Side-chain edits in a nanobody designed against a DUF1844 protein

The target is a DUF1844 domain-containing protein from Myxococcia. The site is a largely helical surface where aromatic and methionine side chains lie among many charged ones.

Target sequence, possibly one domain of the protein: MKTEDKTNSNDSFPADEIPGINFSAFIFSLSHTANMQLEEAQNGGESGKAQLILAKQTIEILEMLKEKTQGNLERDEEKMLASLLFDLRMRFVEAKKKCI

Starting nanobody (VHH), 121 residues: QVQLVESGGGLVQAGGSLRLSCAASGYTSSISAMGWFRQAPGKEREGVAAMSLSDGSTLYADSVKGRFTISRDKGKNTVYLQMDSLKPEDTATYYCAAQIRISRGLYDWHWGQGTQVTVSS

This is the structural model for those sequences.
């Protein structure tokens, strides 16, 4: 038995078919942004200093997230956040040497 | 594939010292840093010390600064963690880790199997 198709089956994009963001994907995205900024900062100059400042702000966001989520992360999330922060702090030390 | 082999863990009395070592082998050309993380039962994993293999820069957790020293063999992908003035609070599984540069701006850590350090009072 065919039913008459109505209207708007084509005008909605099913949201459940789009991969959702989760905490790990979010912090990974932030860390990638900071790492790109830190790599650009290694070129030095006023442009490098500006990138270093932006990267520091992103690192501070991740540090705030670590504090606000203390005790509430899944094991894999906790490991990832700790790794990303330590990595970014190391990259920051390297980049800062080139800018200052 | 990067392979990390840790050694040097064990039992030591408070105030004592241990030296951990970690050798990286396999596909090592993309390793940009090596270091150590630790995790005690019921606690979050924390970074302990790391060294850039490109310029020798080091980073230490505040809790170990002045007591632990990371170093490397020249020309090798081997790092050492000299742990002095050990405290019971340093009791943990210590993991060697290698930071891999996957592409521009994209880094990941590879982990060793861990070695136990137990500091008795």

Numbering is sequential along each chain and follows no antibody scheme. At the start, the binder's CDR2 meets target F86, M90 and E94, while its CDR3 reaches from target F28 and E39 to D87 and R91. Nothing here is measured: all structures and effects on binding are computed predictions. Each variant is made from the best design so far, and its edits are carried forward only where stated.

1. G105S adds a small side chain in CDR3, where the glycine backbone hydrogen-bonds to target E39. The variant's predicted affinity sinks below that of the starting design. Its placement on the target is uncertain, though in this setting the loop may benefit from glycine's flexibility.

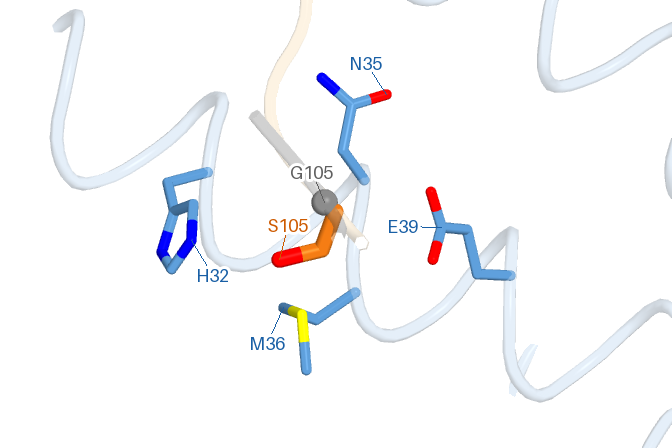
G105S overlaid on the earlier pose near target H32, N35, M36 and E39, with the old side chain gray, the new one orange and target residues blue. Dashes in these pictures mark polar contacts in a single prediction; the text goes by what most predictions agree on, which may be fewer bonds.

2. S52G and S57G remove two CDR2 side chains that hydrogen-bond to target E94 and K97, respectively. Computed affinity is lower than for the starting design. No reliable complex emerges, but losing both hydroxyls and loosening the loop are plausible costs.

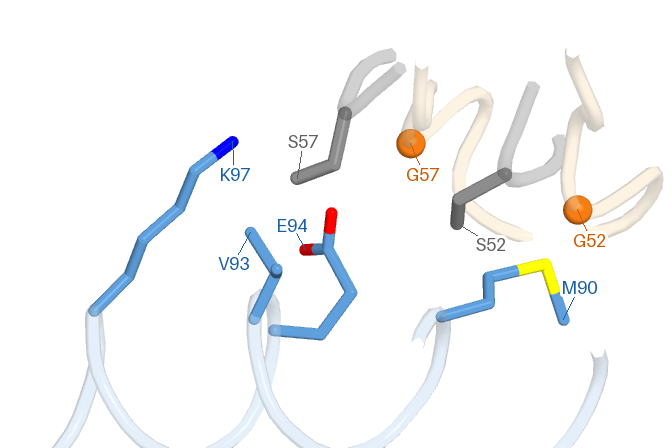
S52G and S57G with target M90, V93, E94 and K97.

3. Q99R and W109H alter CDR3, where Q99 hydrogen-bonds to target D87 and R91, and W109 rests against D87. In predicted binding, this variant outperforms the starting design, and both edits are kept. R99 forms salt bridges with target D87 and E94, which may outweigh its closeness to the positive R91, while H109 still touches D87. Binder Y107 gains a hydrogen bond to target R91, and binder L106 loses contact with target H32. The share of each edit is unknown.

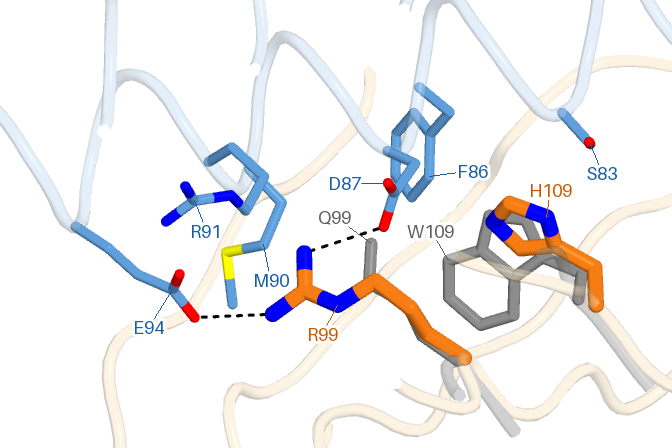
Q99R and W109H with target S83, D87, R91 and E94.

4. S52M and L59F enlarge two CDR2 residues: S52 hydrogen-bonds to target E94, and L59 lies against target F86, R89 and M90. With these edits, the binder is expected to bind much less tightly. Its new contacts are uncertain, but the added bulk may crowd the helix, and methionine cannot replace the serine's hydrogen bond.

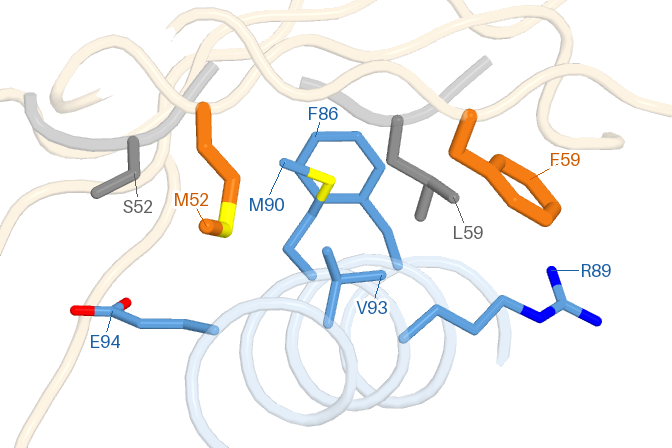
S52M and L59F with target F86, R89, M90 and E94.

5. S52G and G105P change two residues that hydrogen-bond to target glutamates, S52 to E94 and G105, through its backbone, to E39. Together they decrease predicted affinity. The complex cannot be placed with confidence. Proline restricts the backbone and lacks an amide hydrogen, which could disturb the E39 contact, while glycine removes the hydroxyl at 52.

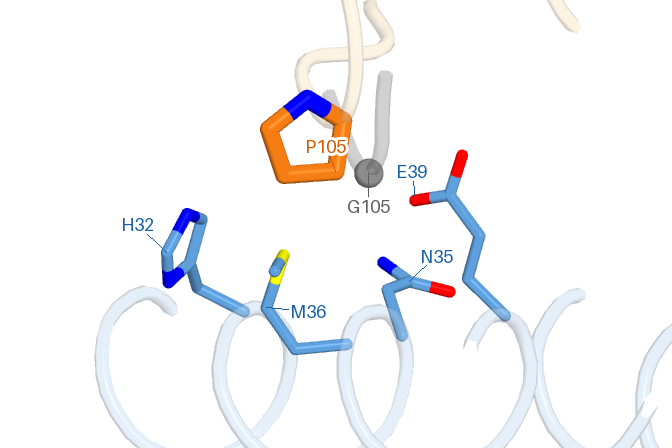
G105P with target H32, N35, M36 and E39.

6. A50W enlarges a CDR2 alanine that touches target F86, and G105S replaces the glycine bonded to target E39. With both applied, binding is predicted to go up sharply, and both are carried forward. W50 spreads over target F86, D87 and M90 and hydrogen-bonds to D87. S105 contacts target N35 and M36 and hydrogen-bonds to E39. Binder L106, H109 and W111 gain contacts with target H32, S83 and K79, respectively, while the R99 salt bridge to target E94, the S52 packing on E94 and the S57 bond to K97 are lost. Burying an indole against phenylalanine and methionine is a likely benefit, especially as G105S alone fares worse in variant 1. However, the background differs and A50W is not tested alone, so the gain belongs to the pair.

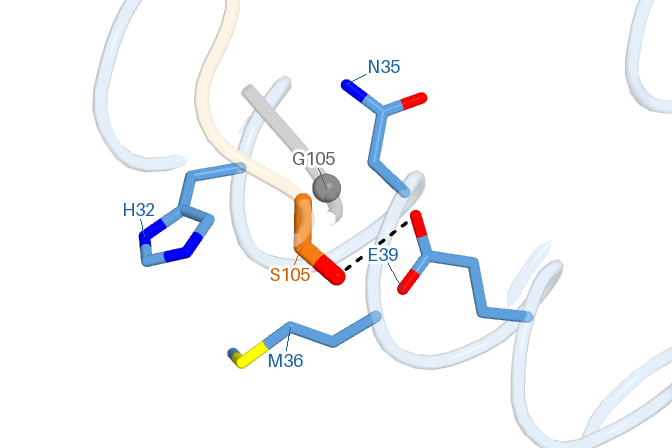
G105S with target H32, N35, M36 and E39.

7. R104T and D108N remove two CDR3 charges. R104 at this stage forms a salt bridge with target E39, whereas D108 has no lasting target contact. Predicted affinity stays about level with the best design so far, and the edits are not kept. T104 only grazes target H32 and E39, and N108 finds no steady partner, suggesting that the salt bridge adds little.

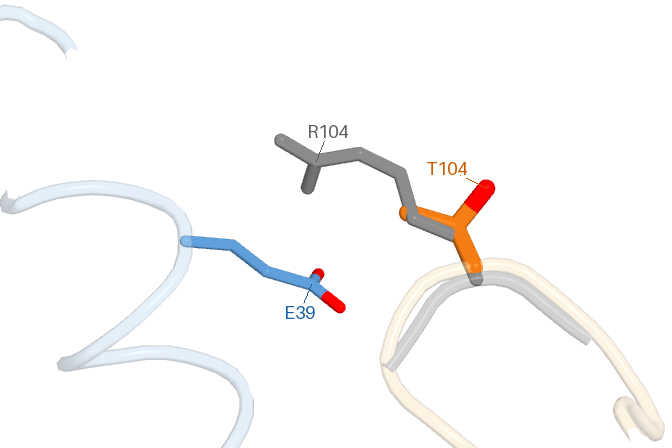
R104T with target E39.

8. L59I reshapes the leucine lying on target F86, R89 and M90. Y107K replaces a tyrosine that sits against target N35 and R91 and hydrogen-bonds to E39. Computed affinity is far lower than for the best design so far. The binder adopts a different pose, with I59 touching target V93 in place of M90 and K107 making no stable contact. Lysine probably cannot stand in for the ring and its hydroxyl, although either edit may drive the shift.

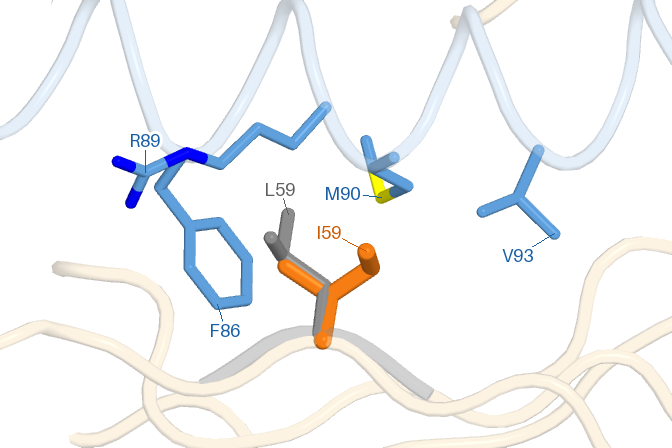
L59I with target F86, R89, M90 and V93, the earlier binder overlaid on the variant's pose.

9. W50R and S57R put two arginines in CDR2, where W50 covers target F86, D87 and M90, and S57 now hydrogen-bonds to target E94. In modelled binding, the variant falls far short of the best design so far. No dependable pose is found. Despite the nearby acids, arginine may be a poor match for the nonpolar surface under the tryptophan, and target R91, K97 and K98 may repel the added charges.

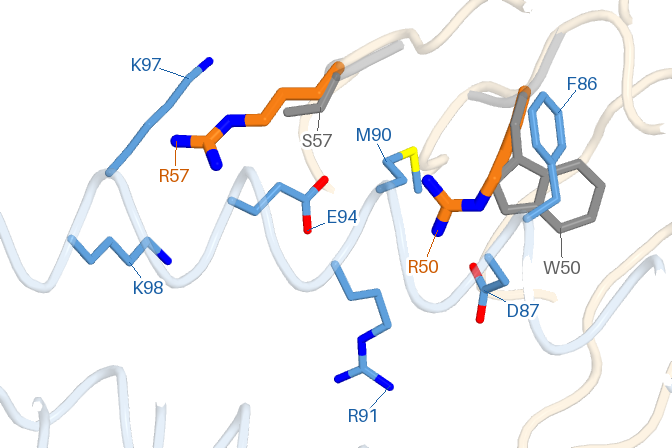
W50R and S57R overlaid on the earlier pose, with target F86, D87, M90, E94 and K97.

10. W50N and Y107A remove two aromatic rings, the first on target F86, D87 and M90, the second against target N35 and R91 and bonded to E39. The binder is expected to bind far less tightly. Its position is unresolved, but these small replacements probably leave both patches poorly covered.

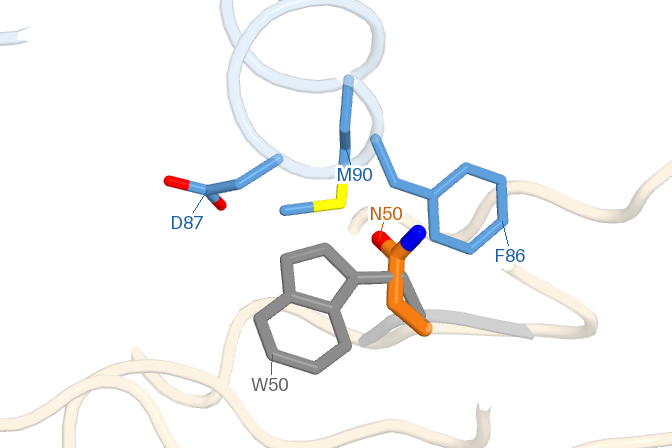
W50N overlaid on the earlier pose, with target F86, D87 and M90.

11. D55E lengthens a CDR2 acid that sits near the like-charged target E94. The edit increases predicted affinity and is kept. E55 remains near E94 but now forms a salt bridge with target K98, and binder S57 gains contact with target M90. The extra methylene probably gives the carboxylate the reach to meet the lysine.

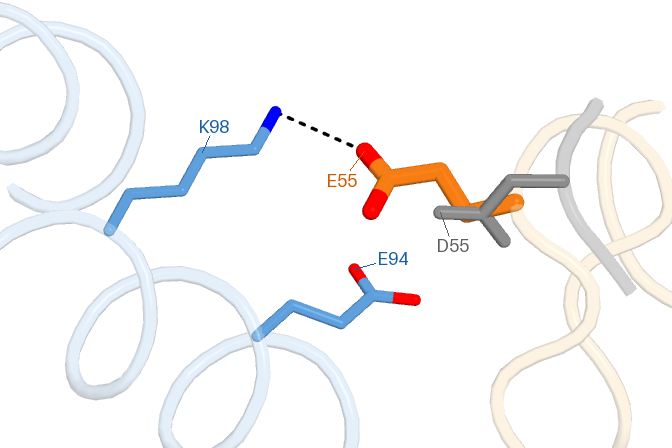
D55E with target E94 and K98.

12. R99I replaces the arginine paired with target D87, and H109Y enlarges the histidine now resting on target S83 and L84. With both applied, binding is predicted to go down steeply. The new contacts cannot be assigned reliably. Isoleucine offers D87 no countercharge, and tyrosine may be too large for the space at 109.

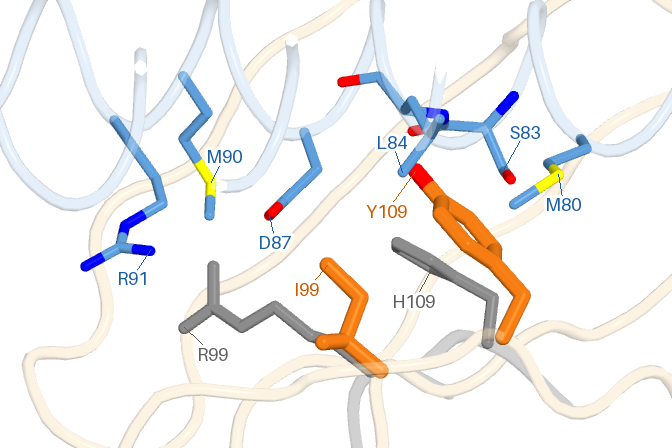
R99I and H109Y overlaid on the earlier pose, with target S83, L84, D87 and R91.

13. R104S and D108S shorten two CDR3 residues. R104 now only brushes target H32, E39 and E40, and D108 has no steady partner on the target. Predicted affinity stays roughly level, so the best design so far is unchanged. S104 lightly touches H32 and E39 and S108 remains unengaged, consistent with both positions being peripheral.

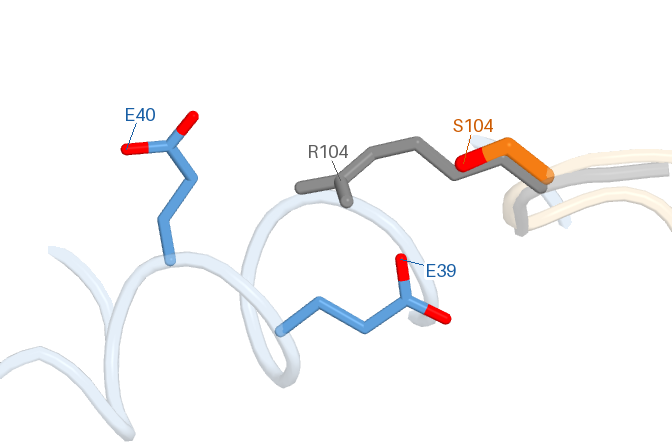
R104S with target E39 and E40.

14. S52D and S57R place charges at two CDR2 serines that touch target M90, with S57 also hydrogen-bonded to target E94. Computed affinity is far lower than for the best design so far. R57 forms a salt bridge with E94, and binder R104 gains one with target E39, but D52 lies near the negative E94 and R57 near the positive target K97. These repulsions, and the cost of burying charge beside M90, may outweigh the new bridges.

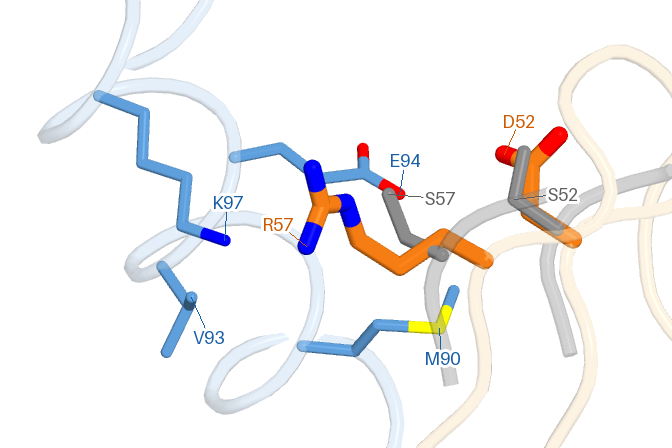
S52D and S57R with target M90, V93, E94 and K97.

15. R104S alone trims the arginine that skims target H32, E39 and E40. Modelled binding parallels that of the best design so far, and the edit is not kept. S104 retains only a faint contact with H32, again suggesting that the long side chain is dispensable.

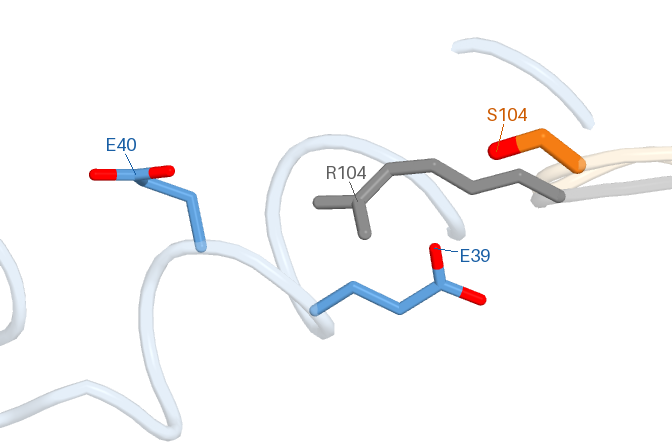
R104S with target E39 and E40.

16. D108S alone removes a CDR3 acid that has no persistent target contact. The binder is expected to bind about as tightly, and D108 stays. The serine makes no steady contact either, which probably explains the indifference.

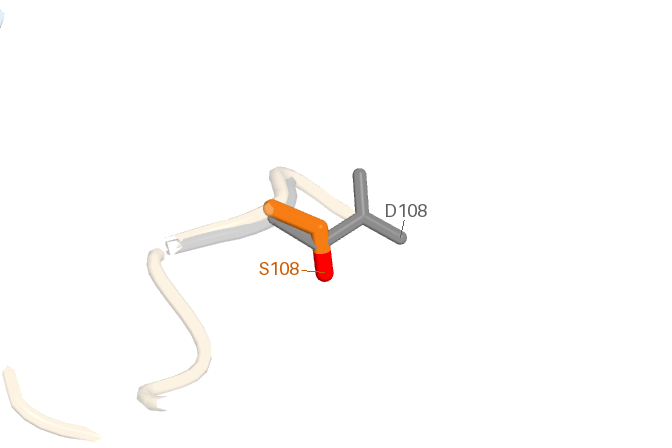
D108S, with no target residue close enough to be drawn.

17. S57K replaces the serine that touches target M90 and hydrogen-bonds to E94. Y107I replaces the tyrosine that lies against target N35 and R91 and hydrogen-bonds to E39 and R91. The pair greatly decreases predicted affinity. K57 makes only glancing contact with M90 and E94, I107 keeps just the packing against R91, and binder S105 loses its bond to E39. The loss of hydrogen bonds in both loops is the likely cause.

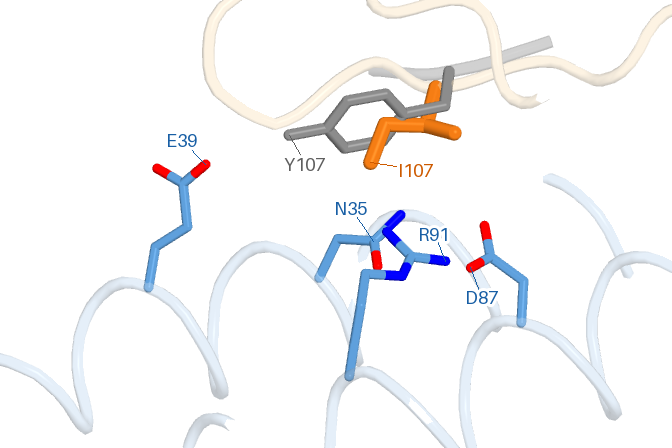
Y107I with target N35, E39, D87 and R91.

18. W50A returns the tryptophan on target F86, D87 and M90 to alanine, and L106G removes the leucine on target F28 and H32. With both applied, binding is predicted to drop sharply. No trustworthy pose results. Nonpolar contact is probably lost at two separate patches, and the two costs cannot be separated.

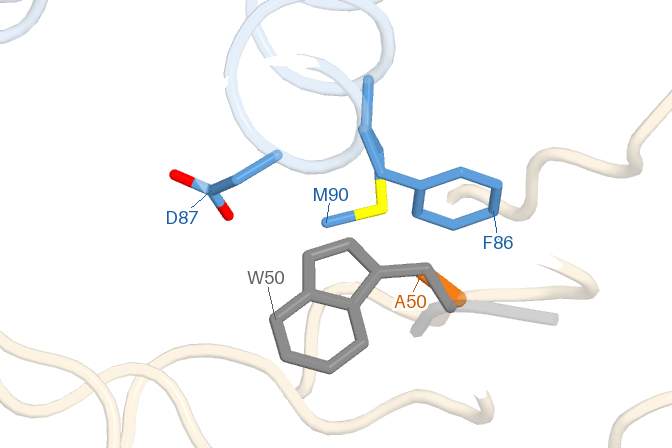
W50A with target F86, D87 and M90.

The best design overall is variant 11, which carries A50W, D55E, Q99R, G105S and W109H. It is predicted to bind far better than the starting design, and its interface is modelled with confidence.

Final sequence: QVQLVESGGGLVQAGGSLRLSCAASGYTSSISAMGWFRQAPGKEREGVAWMSLSEGSTLYADSVKGRFTISRDKGKNTVYLQMDSLKPEDTATYYCAARIRISRSLYDHHWGQGTQVTVSS

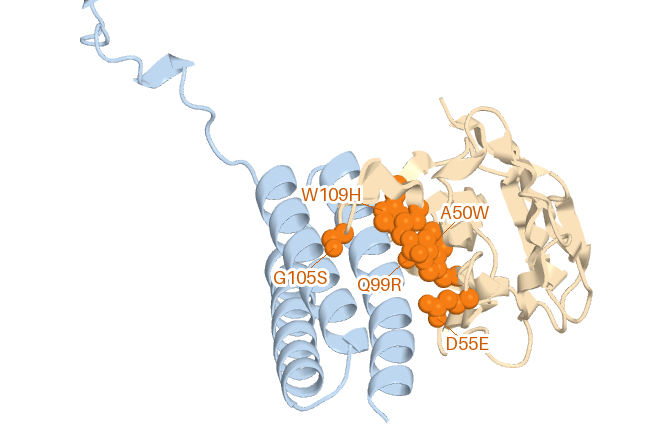
The final complex, with the target pale blue, the binder pale orange and the side chains that differ from the start as orange spheres.

Against this target, the predictions favor a binder that covers the nonpolar patches and places polar groups accurately around them. In CDR2, this means tryptophan at 50 and leucine at 59 over target F86 and M90, small neutral serines at 52 and 57 beside M90 and E94, and an acid at 55 long enough to reach K98. In CDR3, they favor arginine at 99 against target D87, histidine at 109 on S83 and L84, leucine at 106 on F28 and H32, and tyrosine at 107 linking E39 and R91. Serine at 105 is favored only in the design that also has W50. Binder framework residues F37, E44, R45 and W111 add contacts, mainly along target E78 to F86, but are untested, while binder positions 104 and 108 tolerate small polar replacements.

The predictions disfavor variants that remove the rings at 50 or 107, put glycine, bulk or charge at 52 or 57, reshape L59, or give up R99 and H109 together. These warnings rest on paired edits, so they are firmer for the combinations than for any single residue. On this densely charged surface, a new salt bridge is best judged together with the neighboring charges and the contacts it replaces.